# Minibinder design against a phage glutaredoxin domain-containing protein

The target was the glutaredoxin domain-containing protein of Synechococcus phage S-CAM7.

Target sequence: MFTVYSKVNCKYCEAIEKVFSMKNIEYKKNLLNVDYTREDFIEKFGEQGTFPKVLNENGDLIGGAKETVQYLRDNHLV

Starting binder: PKKEIIKLFKELLEEAENNSSALVLAAIIYALYFPENEEEANEVFDLLGDGDGDDSGDDDEEAYKKALEILKELYEEVEANA

This is the structural model for those sequences.
Amino acid sequence: MFTVYSKVNCKYCEAIEKVFSMKNIEYKKNLLNVDYTREDFIEKFGEQGTFPKVLNENGDLIGGAKETVQYLRDNHLV
Amino acid sequence: PKKEIIKLFKELLEEAENNSSALVLAAIIYALYFPENEEEANEVFDLLGDGDGDDSGDDDEEAYKKALEILKELYEEVEANA
Repeated sequence: MFTVYSKVNCKYCEAIEKVFSMKNIEYKKNLLNVDYTREDFIEKFGEQGTFPKVLNENGDLIGGAKETVQYLRDNHLV
Repeated sequence: PKKEIIKLFKELLEEAENNSSALVLAAIIYALYFPENEEEANEVFDLLGDGDGDDSGDDDEEAYKKALEILKELYEEVEANA
């Protein structure tokens, strides 16, 4: 199951989630200030990190939207 | 099924005239299914930003229009080659 670290008003987060839904890819959404804090985000991804951050099924960081696109292509998930 | 994806891409570009989330999704769909044009997809991502989601109304109207035009041109190429 993939994991998406998102926030409100995140267009790239919404786009990635839509793609996962279209391809029937199971994912968990974590929402900033609801499911985790900014401090948690900085600890995991660094202060300069952008949204979204996507983890693969093994819990490994894929990256943001561009990296997730490449991952889905490389693993034939699309 | 590239036909369904091309249709989705067209529909998103029509919506993207007034919906920046549709524009972003169109860019993502293009990058997923047409990687042969990576340079153009990257230009669109540069114009739209990293998807930080800090959408406080700071969208650059010029950048938005340029991104939309690039994606429309890419659609014309995809349709012509389909």

All structures and binding outcomes described here were computed, not measured.

## The long loop and helix 3

With Asn42→Glu, Gly49→Phe and Gly53→Glu, the binder was predicted to bind less avidly than the starting design, which remained the baseline. Glu42 in helix 3 lay against target Lys66, and Glu53 in the following loop paired with target Arg38. Phe49 rested on target Tyr12 but lacked glycine's backbone hydrogen bond to it. Replacing flexible glycines may have strained the loop.

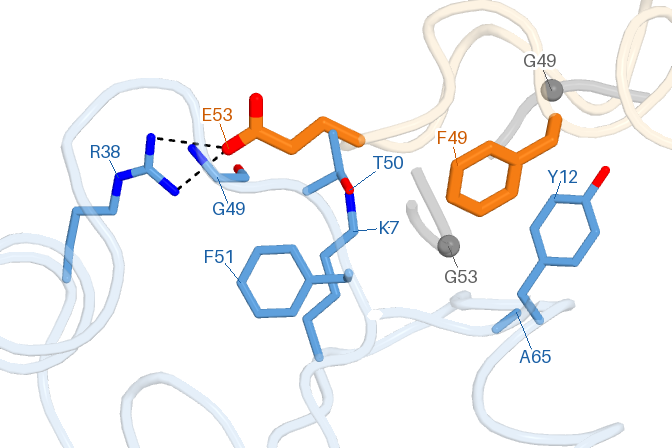
Gly53→Glu and Gly49→Phe, with the old binder overlaid on the new pose, old side chains gray, new ones orange, and target residues including Lys7, Tyr12 and Arg38 blue. Here and below, any dashes link polar atoms that lie close in one sampled model; the description keeps to bonds found in a majority of the models.

The Leu25→Phe and Asp52→Glu candidate was expected to bind about as strongly as the baseline and was not kept. The larger Phe25 in helix 2 retained target Ala15 and Lys18 and reached Met22, while Glu52 gained a backbone hydrogen bond with target Lys7.

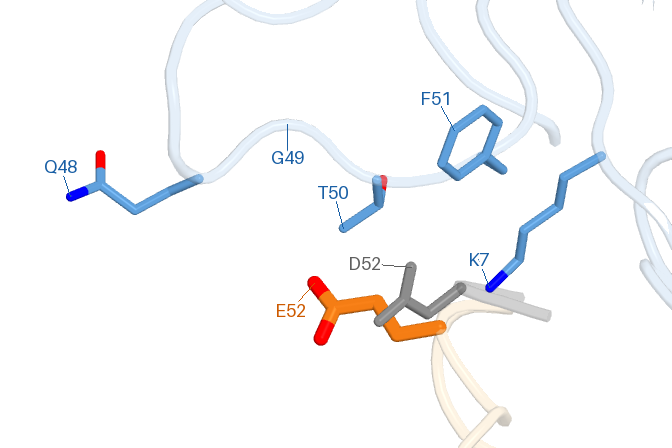
Asp52→Glu near target Lys7, Thr50 and Phe51.

Asn42→Leu with Phe45→Leu had essentially no effect on modelled binding, so the baseline stood. Leu42 met target Gln70, and Leu45 kept target Lys66 while exchanging Tyr12 for Val69. Position 45 apparently did not need an aromatic ring.

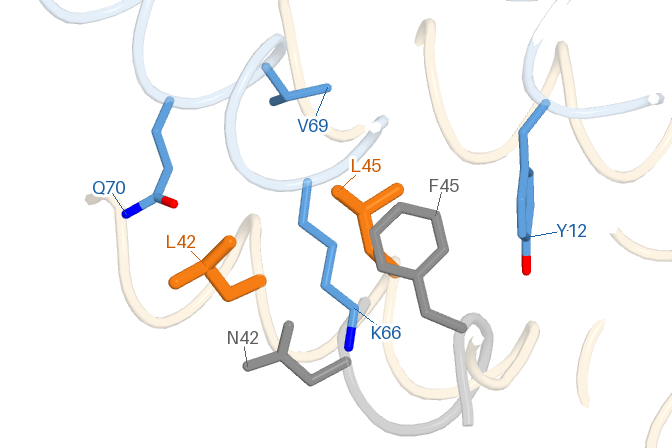
Phe45→Leu and Asn42→Leu with target Tyr12, Lys66, Val69 and Gln70.

## Helix 2 and the target's hydrophobic face

Introducing Ser21→Asp, Ile28→Tyr and Leu32→Glu sharply lowered predicted affinity, and the candidate could not be placed reliably on the target. In the baseline, Ser21 hydrogen-bonded to target Glu14, Ile28 covered target Tyr12, Ala15 and Val69, and Leu32 sat among target Val19, Val69, Leu72 and Val78. A bulky ring and a charge plausibly suited this nonpolar surface poorly, while Asp21 may have repelled target Glu14.

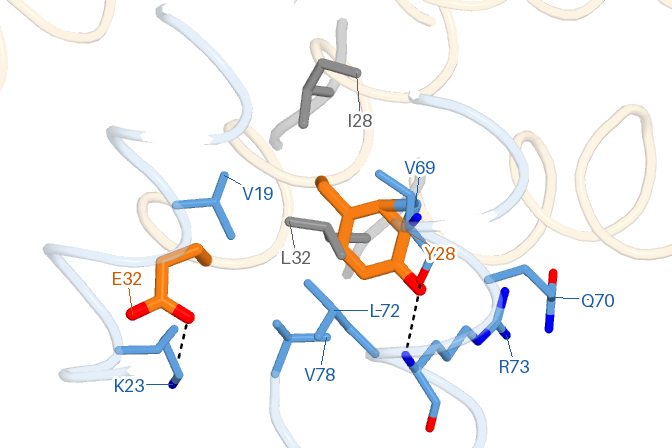
Ile28→Tyr and Leu32→Glu with target Val19, Val69, Leu72 and Val78.

Benchmarked against the baseline, the Ile28→Met, Ala31→Trp and Asp52→Tyr candidate ranked lower for predicted binding. Met28 traded target Tyr12 for Ala65, Trp31 spread over target Lys66, Val69 and Arg73, and Tyr52 made little contact. Binder Leu32 lost target Leu72 and binder Tyr33 lost target Val78, suggesting that added bulk had displaced this end of helix 2.

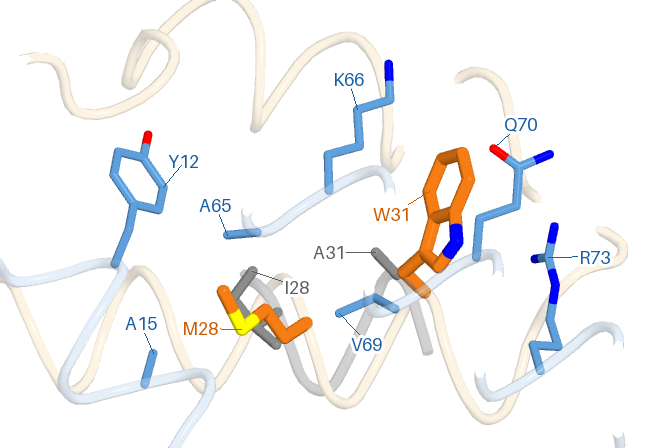
Ile28→Met and Ala31→Trp beside target Tyr12, Ala65, Val69 and Arg73.

With Val24→Ala, Ala31→Glu and Asp52→Met, the binder was expected to hold the target less avidly. Ala24 still touched target Lys11 and Tyr12, Glu31 formed a salt bridge with target Arg73, and Met52 only grazed the surface. Binder Leu48 gained contacts, but binder Ser20, Tyr33 and Gly49 lost theirs with target Lys11, Val78 and Tyr12, respectively. No single cause stood out.

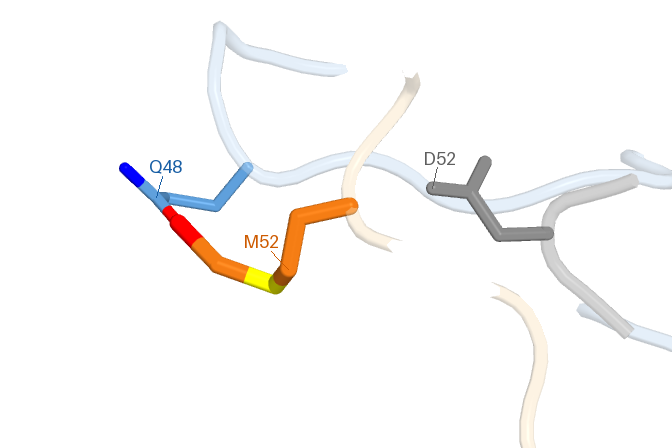
Asp52→Met and target Gln48, with the old binder overlaid on the new pose.

The Leu8→Ile and Val24→Ile candidate was predicted to bind less strongly, leaving the starting design in place. In helix 1, Ile8 largely lost leucine's contact with target Met22, while Ile24 kept target Lys11 and Tyr12. Both replacements preserved hydrophobicity, so side-chain shape probably mattered at one or both sites.

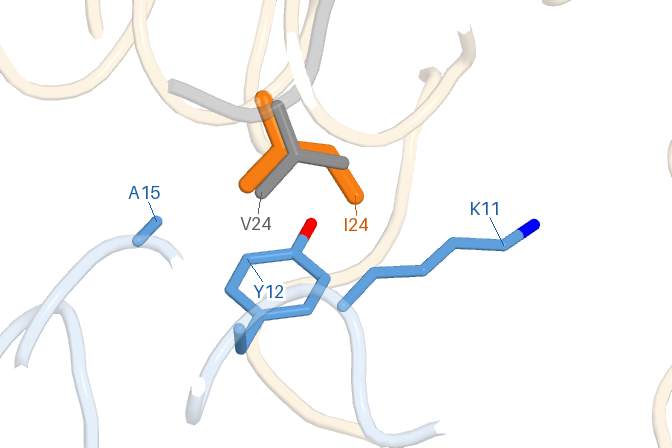
Val24→Ile against target Lys11, Tyr12 and Ala15.

## The long loop and the flanks of helix 2

Ser20→Asp with Asp54→Phe was favorable for computed binding, and this candidate became the baseline. Asp20 in helix 2 lay against target Lys11, as serine had. In the loop, Asp54 had only brushed target Lys7, whereas Phe54 settled among target Leu32, Arg38, Phe41, Ile42 and Phe51. New hydrogen bonds joined binder Asn42, Asp52 and Gly53 to target Lys66, Tyr12 and Lys7, respectively. Reaching this further patch may have anchored the loop, although neither replacement was tested alone.

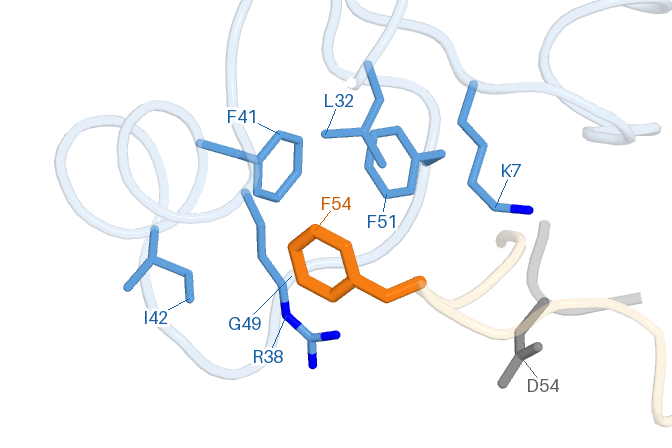
Asp54→Phe among target Leu32, Arg38, Phe41, Ile42 and Phe51, with the old binder overlaid on the new pose.

Introducing Val24→Ile, Leu48→Met and Asp50→Thr into this baseline lowered predicted affinity. Ile24 kept the same partners, and Met48 gained a backbone hydrogen bond with target Tyr12. Thr50 stayed against target Lys66 without aspartate's bond to its backbone, and binder Phe45 and Asp52 lost contacts with target Tyr12. Val24→Ile had again accompanied a decline, hinting at limited room there.

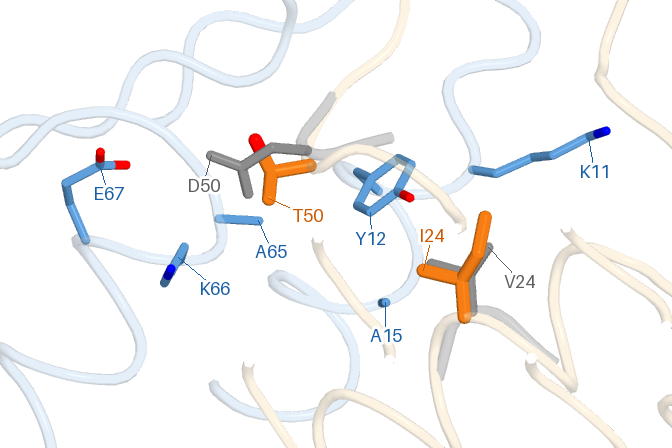
Asp50→Thr and Val24→Ile with target Lys11, Tyr12 and Lys66.

Against the baseline, the Ile29→Met and Asp50→Ser candidate ranked lower for modelled binding. Met29 in helix 2 still met target Met22, but binder Leu8 lost that residue and binder Tyr33 lost target Val78. Ser50 gave up aspartate's hold on target Lys66. Disturbed packing around position 29 was one possible cause.

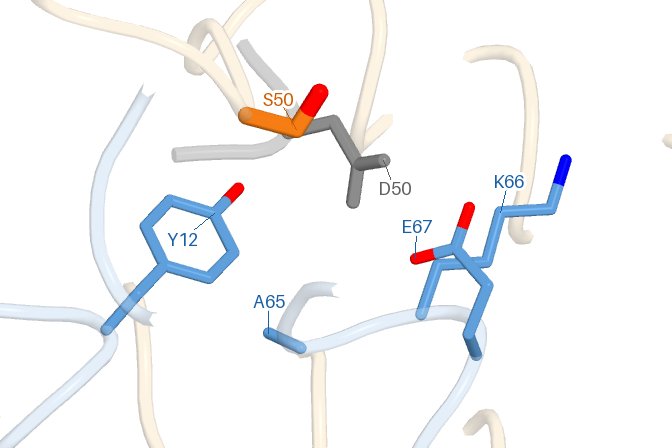
Asp50→Ser near target Tyr12, Lys66 and Glu67.

With Ile5→Met and Asp59→Val, the binder was predicted to bind much as before, and neither was kept. Met5 gave helix 1 a new contact with target Met22, while Val59 removed the loop's salt bridge to target Lys11. Either both changes mattered little or they offset each other.

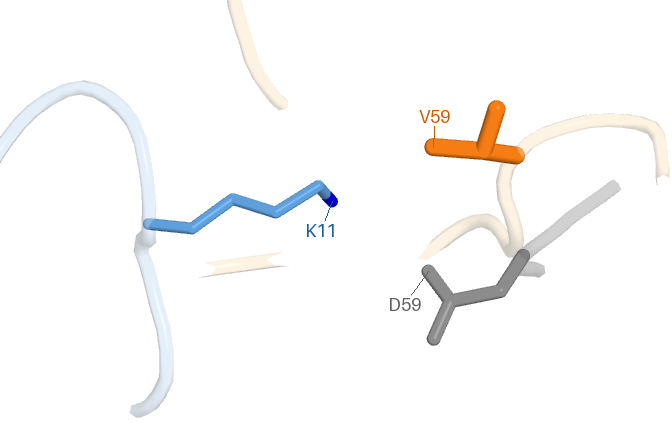
Asp59→Val beside target Lys11.

The Val24→Ala, Ile28→Leu and Asp59→Val candidate was expected to bind less strongly. Ala24 kept its partners, and Leu28 added target Tyr12 and Ala65. However, binder Leu32 lost target Val19 and Leu72, and binder Tyr33 lost target Val78. Since losing the Asp59 salt bridge had just been tolerated, altered seating of helix 2 seemed the likelier explanation.

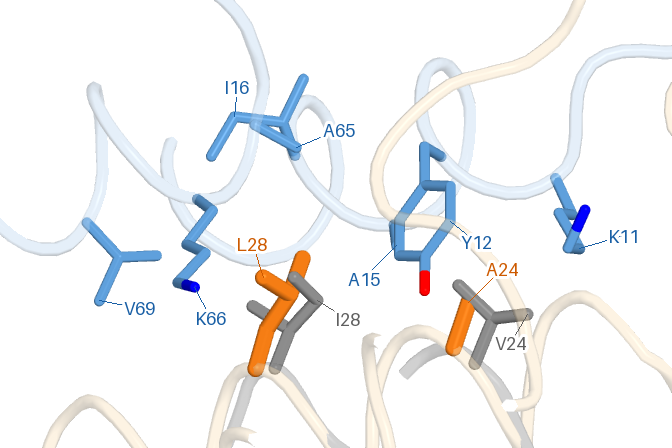
Ile28→Leu and Val24→Ala against target Lys11, Tyr12, Ala15, Ala65 and Val69.

Leu25→Tyr, Asp50→Asn and Tyr64→Phe together had no clear effect on predicted binding and were set aside. Tyr25 stayed on target Ala15 and Lys18, and Phe64 in helix 4 stayed on target Lys11. Asn50 preserved the hydrogen bond to the backbone of target Lys66 while removing a negative charge near target Glu67, with no evident benefit.

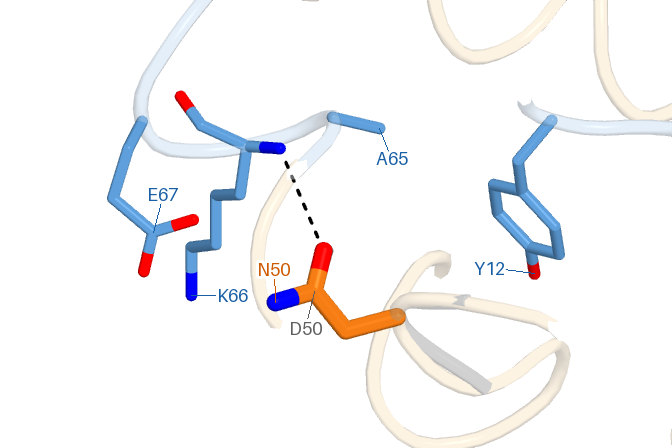
Asp50→Asn near target Lys66 and Glu67.

Introducing Pro35→Phe, Asp50→Gly and Gly53→Asp left computed affinity about level, and the baseline stood. Phe35, in the loop after helix 2, lost proline's contact with target Arg73. Gly50 released target Lys66, and Asp53 lost the backbone hydrogen bond to target Lys7. These loop contacts therefore appeared dispensable.

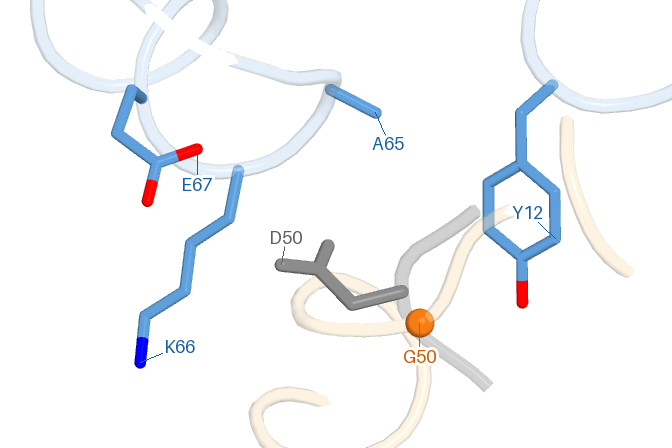
Asp50→Gly with target Tyr12, Lys66 and Glu67.

Compared with the baseline, the Ile28→Val, Tyr33→Phe and Asp52→Glu candidate ranked about equally for predicted binding and was not adopted. The smaller Val28 kept target Ala15 but lost Val69, and Phe33 held target Val78 without a hydroxyl. Glu52 added salt bridges to target Lys7 and Lys11, which may have been worth little or merely offset the lost packing.

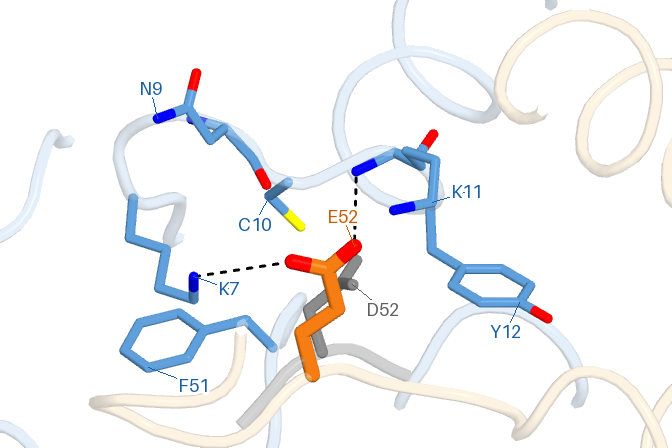
Asp52→Glu among target Lys7, Cys10, Lys11 and Phe51.

With Leu25→Phe and Phe54→Glu, the binder was expected to bind about as before, so the baseline was retained. Phe25 again reached target Met22. Glu54 gave up the ring's hydrophobic contacts but lay along target Arg38 and formed a salt bridge with it. Charge pairing may thus have substituted for nonpolar packing, though compensation by Phe25 could not be excluded.

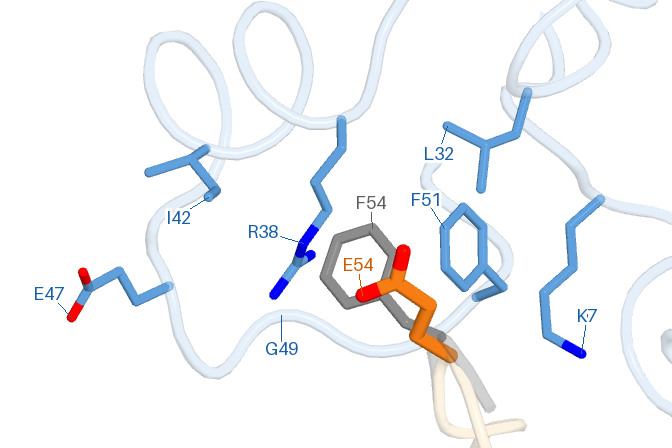
Phe54→Glu near target Leu32, Arg38, Ile42 and Phe51.

The Leu8→Glu and Leu48→Arg candidate was predicted to bind far less strongly. Glu8 scarcely reached target Met22, a nonpolar partner better matched to leucine. Leu48 had only skimmed target Tyr12, whereas Arg48 brought a positive charge close to target Lys11. Binder Tyr33 also lost target Val78. Repulsion and lost packing plausibly outweighed new salt bridges elsewhere.

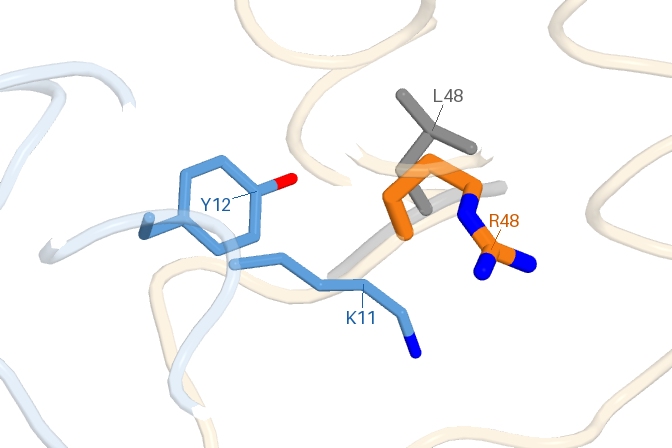
Leu48→Arg beside target Lys11 and Tyr12.

## Helix 3 and the surface around target Tyr12 and Lys66

Asn42→Gln, Phe45→Met and Gly51→Gln together were favorable for modelled binding and were carried into the baseline. Gln42 lost asparagine's hydrogen bond to target Lys66. Met45 left target Tyr12 for Ala65, Lys66 and Val69. Where glycine had made little contact, Gln51 lay against target Tyr12 and Ala65 and hydrogen-bonded to the latter's backbone. Binder Glu38 and Asp46 gained salt bridges to target Arg73 and Lys66, respectively. Met45 and Gln51 may have jointly filled this surface better, but their contributions were not separated.

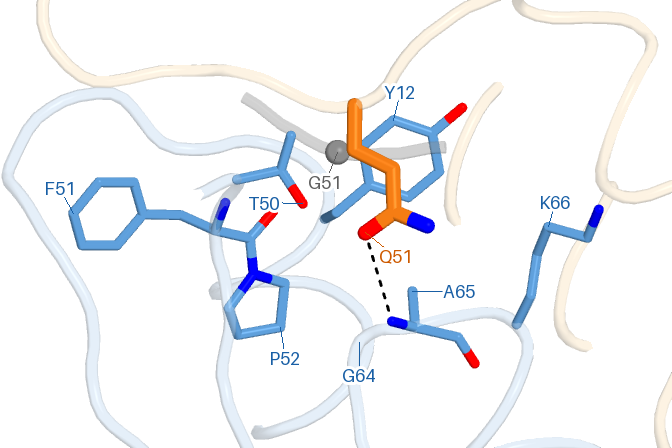
Gly51→Gln among target Tyr12, Phe51, Ala65 and Lys66.

Introducing Ala31→Ile, Asp46→Glu and Asp52→Gln greatly lowered predicted affinity. Ile31 touched target Val69, but binder positions 31 and 32 lost their backbone hydrogen bonds to target Arg73. Glu46 lost the salt bridge with target Lys66 despite keeping its charge. Gln52 added hydrogen bonds to the backbone of target Asn9, Lys11 and Tyr12 without rescuing the candidate. Crowding at position 31 may have contributed, as tryptophan and glutamate there had also accompanied declines.

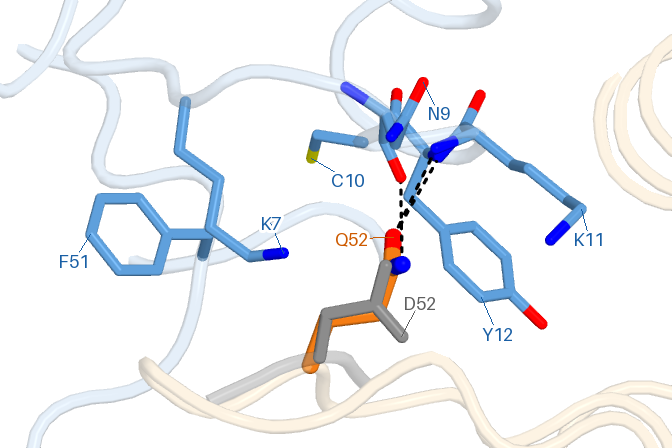
Asp52→Gln near target Asn9, Cys10, Lys11, Tyr12 and Phe51.

## The whole interface

The best design carried Ser20→Asp, Asn42→Gln, Phe45→Met, Gly51→Gln and Asp54→Phe. It ranked far above the starting binder for predicted binding, and its interface was modelled with confidence.

Final binder: PKKEIIKLFKELLEEAENNDSALVLAAIIYALYFPENEEEAQEVMDLLGDQDGFDSGDDDEEAYKKALEILKELYEEVEANA

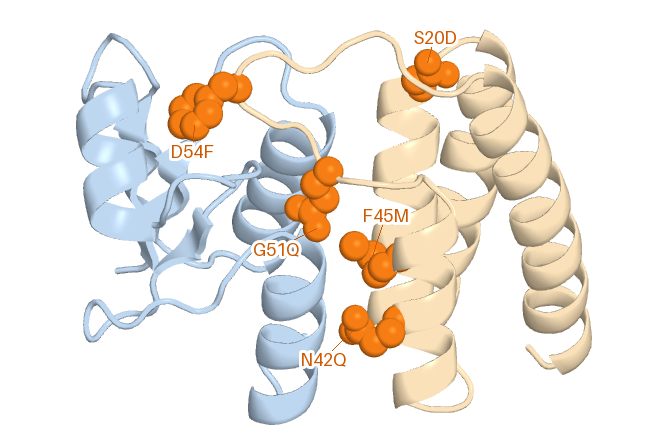
The final complex, with the target pale blue, the binder pale orange and side chains that differ from the start shown as orange spheres.

The predictions favored a closely fitted, hydrophobic helix 2. That meant valine at 24 against target Lys11 and Tyr12, isoleucine or valine at 28, a small alanine at 31 beside target Arg73, and leucine at 32 among target Val19, Val69, Leu72 and Val78. An aromatic residue at 33 covered target Val78, while binder Leu8 and Ile29 covered target Met22.

Beyond this core, they favored methionine at 45 together with glutamine at 51 around target Ala65, with binder Asp46 paired to target Lys66. Position 54 appeared to need a side chain that reached target Arg38, either phenylalanine, which also covered the neighboring nonpolar patch, or possibly glutamate.

The predictions argued against charges at binder positions 8 and 32, a positive residue at 48, resizing Val24, and added bulk at 28 or 31, although each was tested only alongside other replacements. Extra salt bridges and hydrogen bonds generally did not compensate when the fit of helix 2 was disturbed.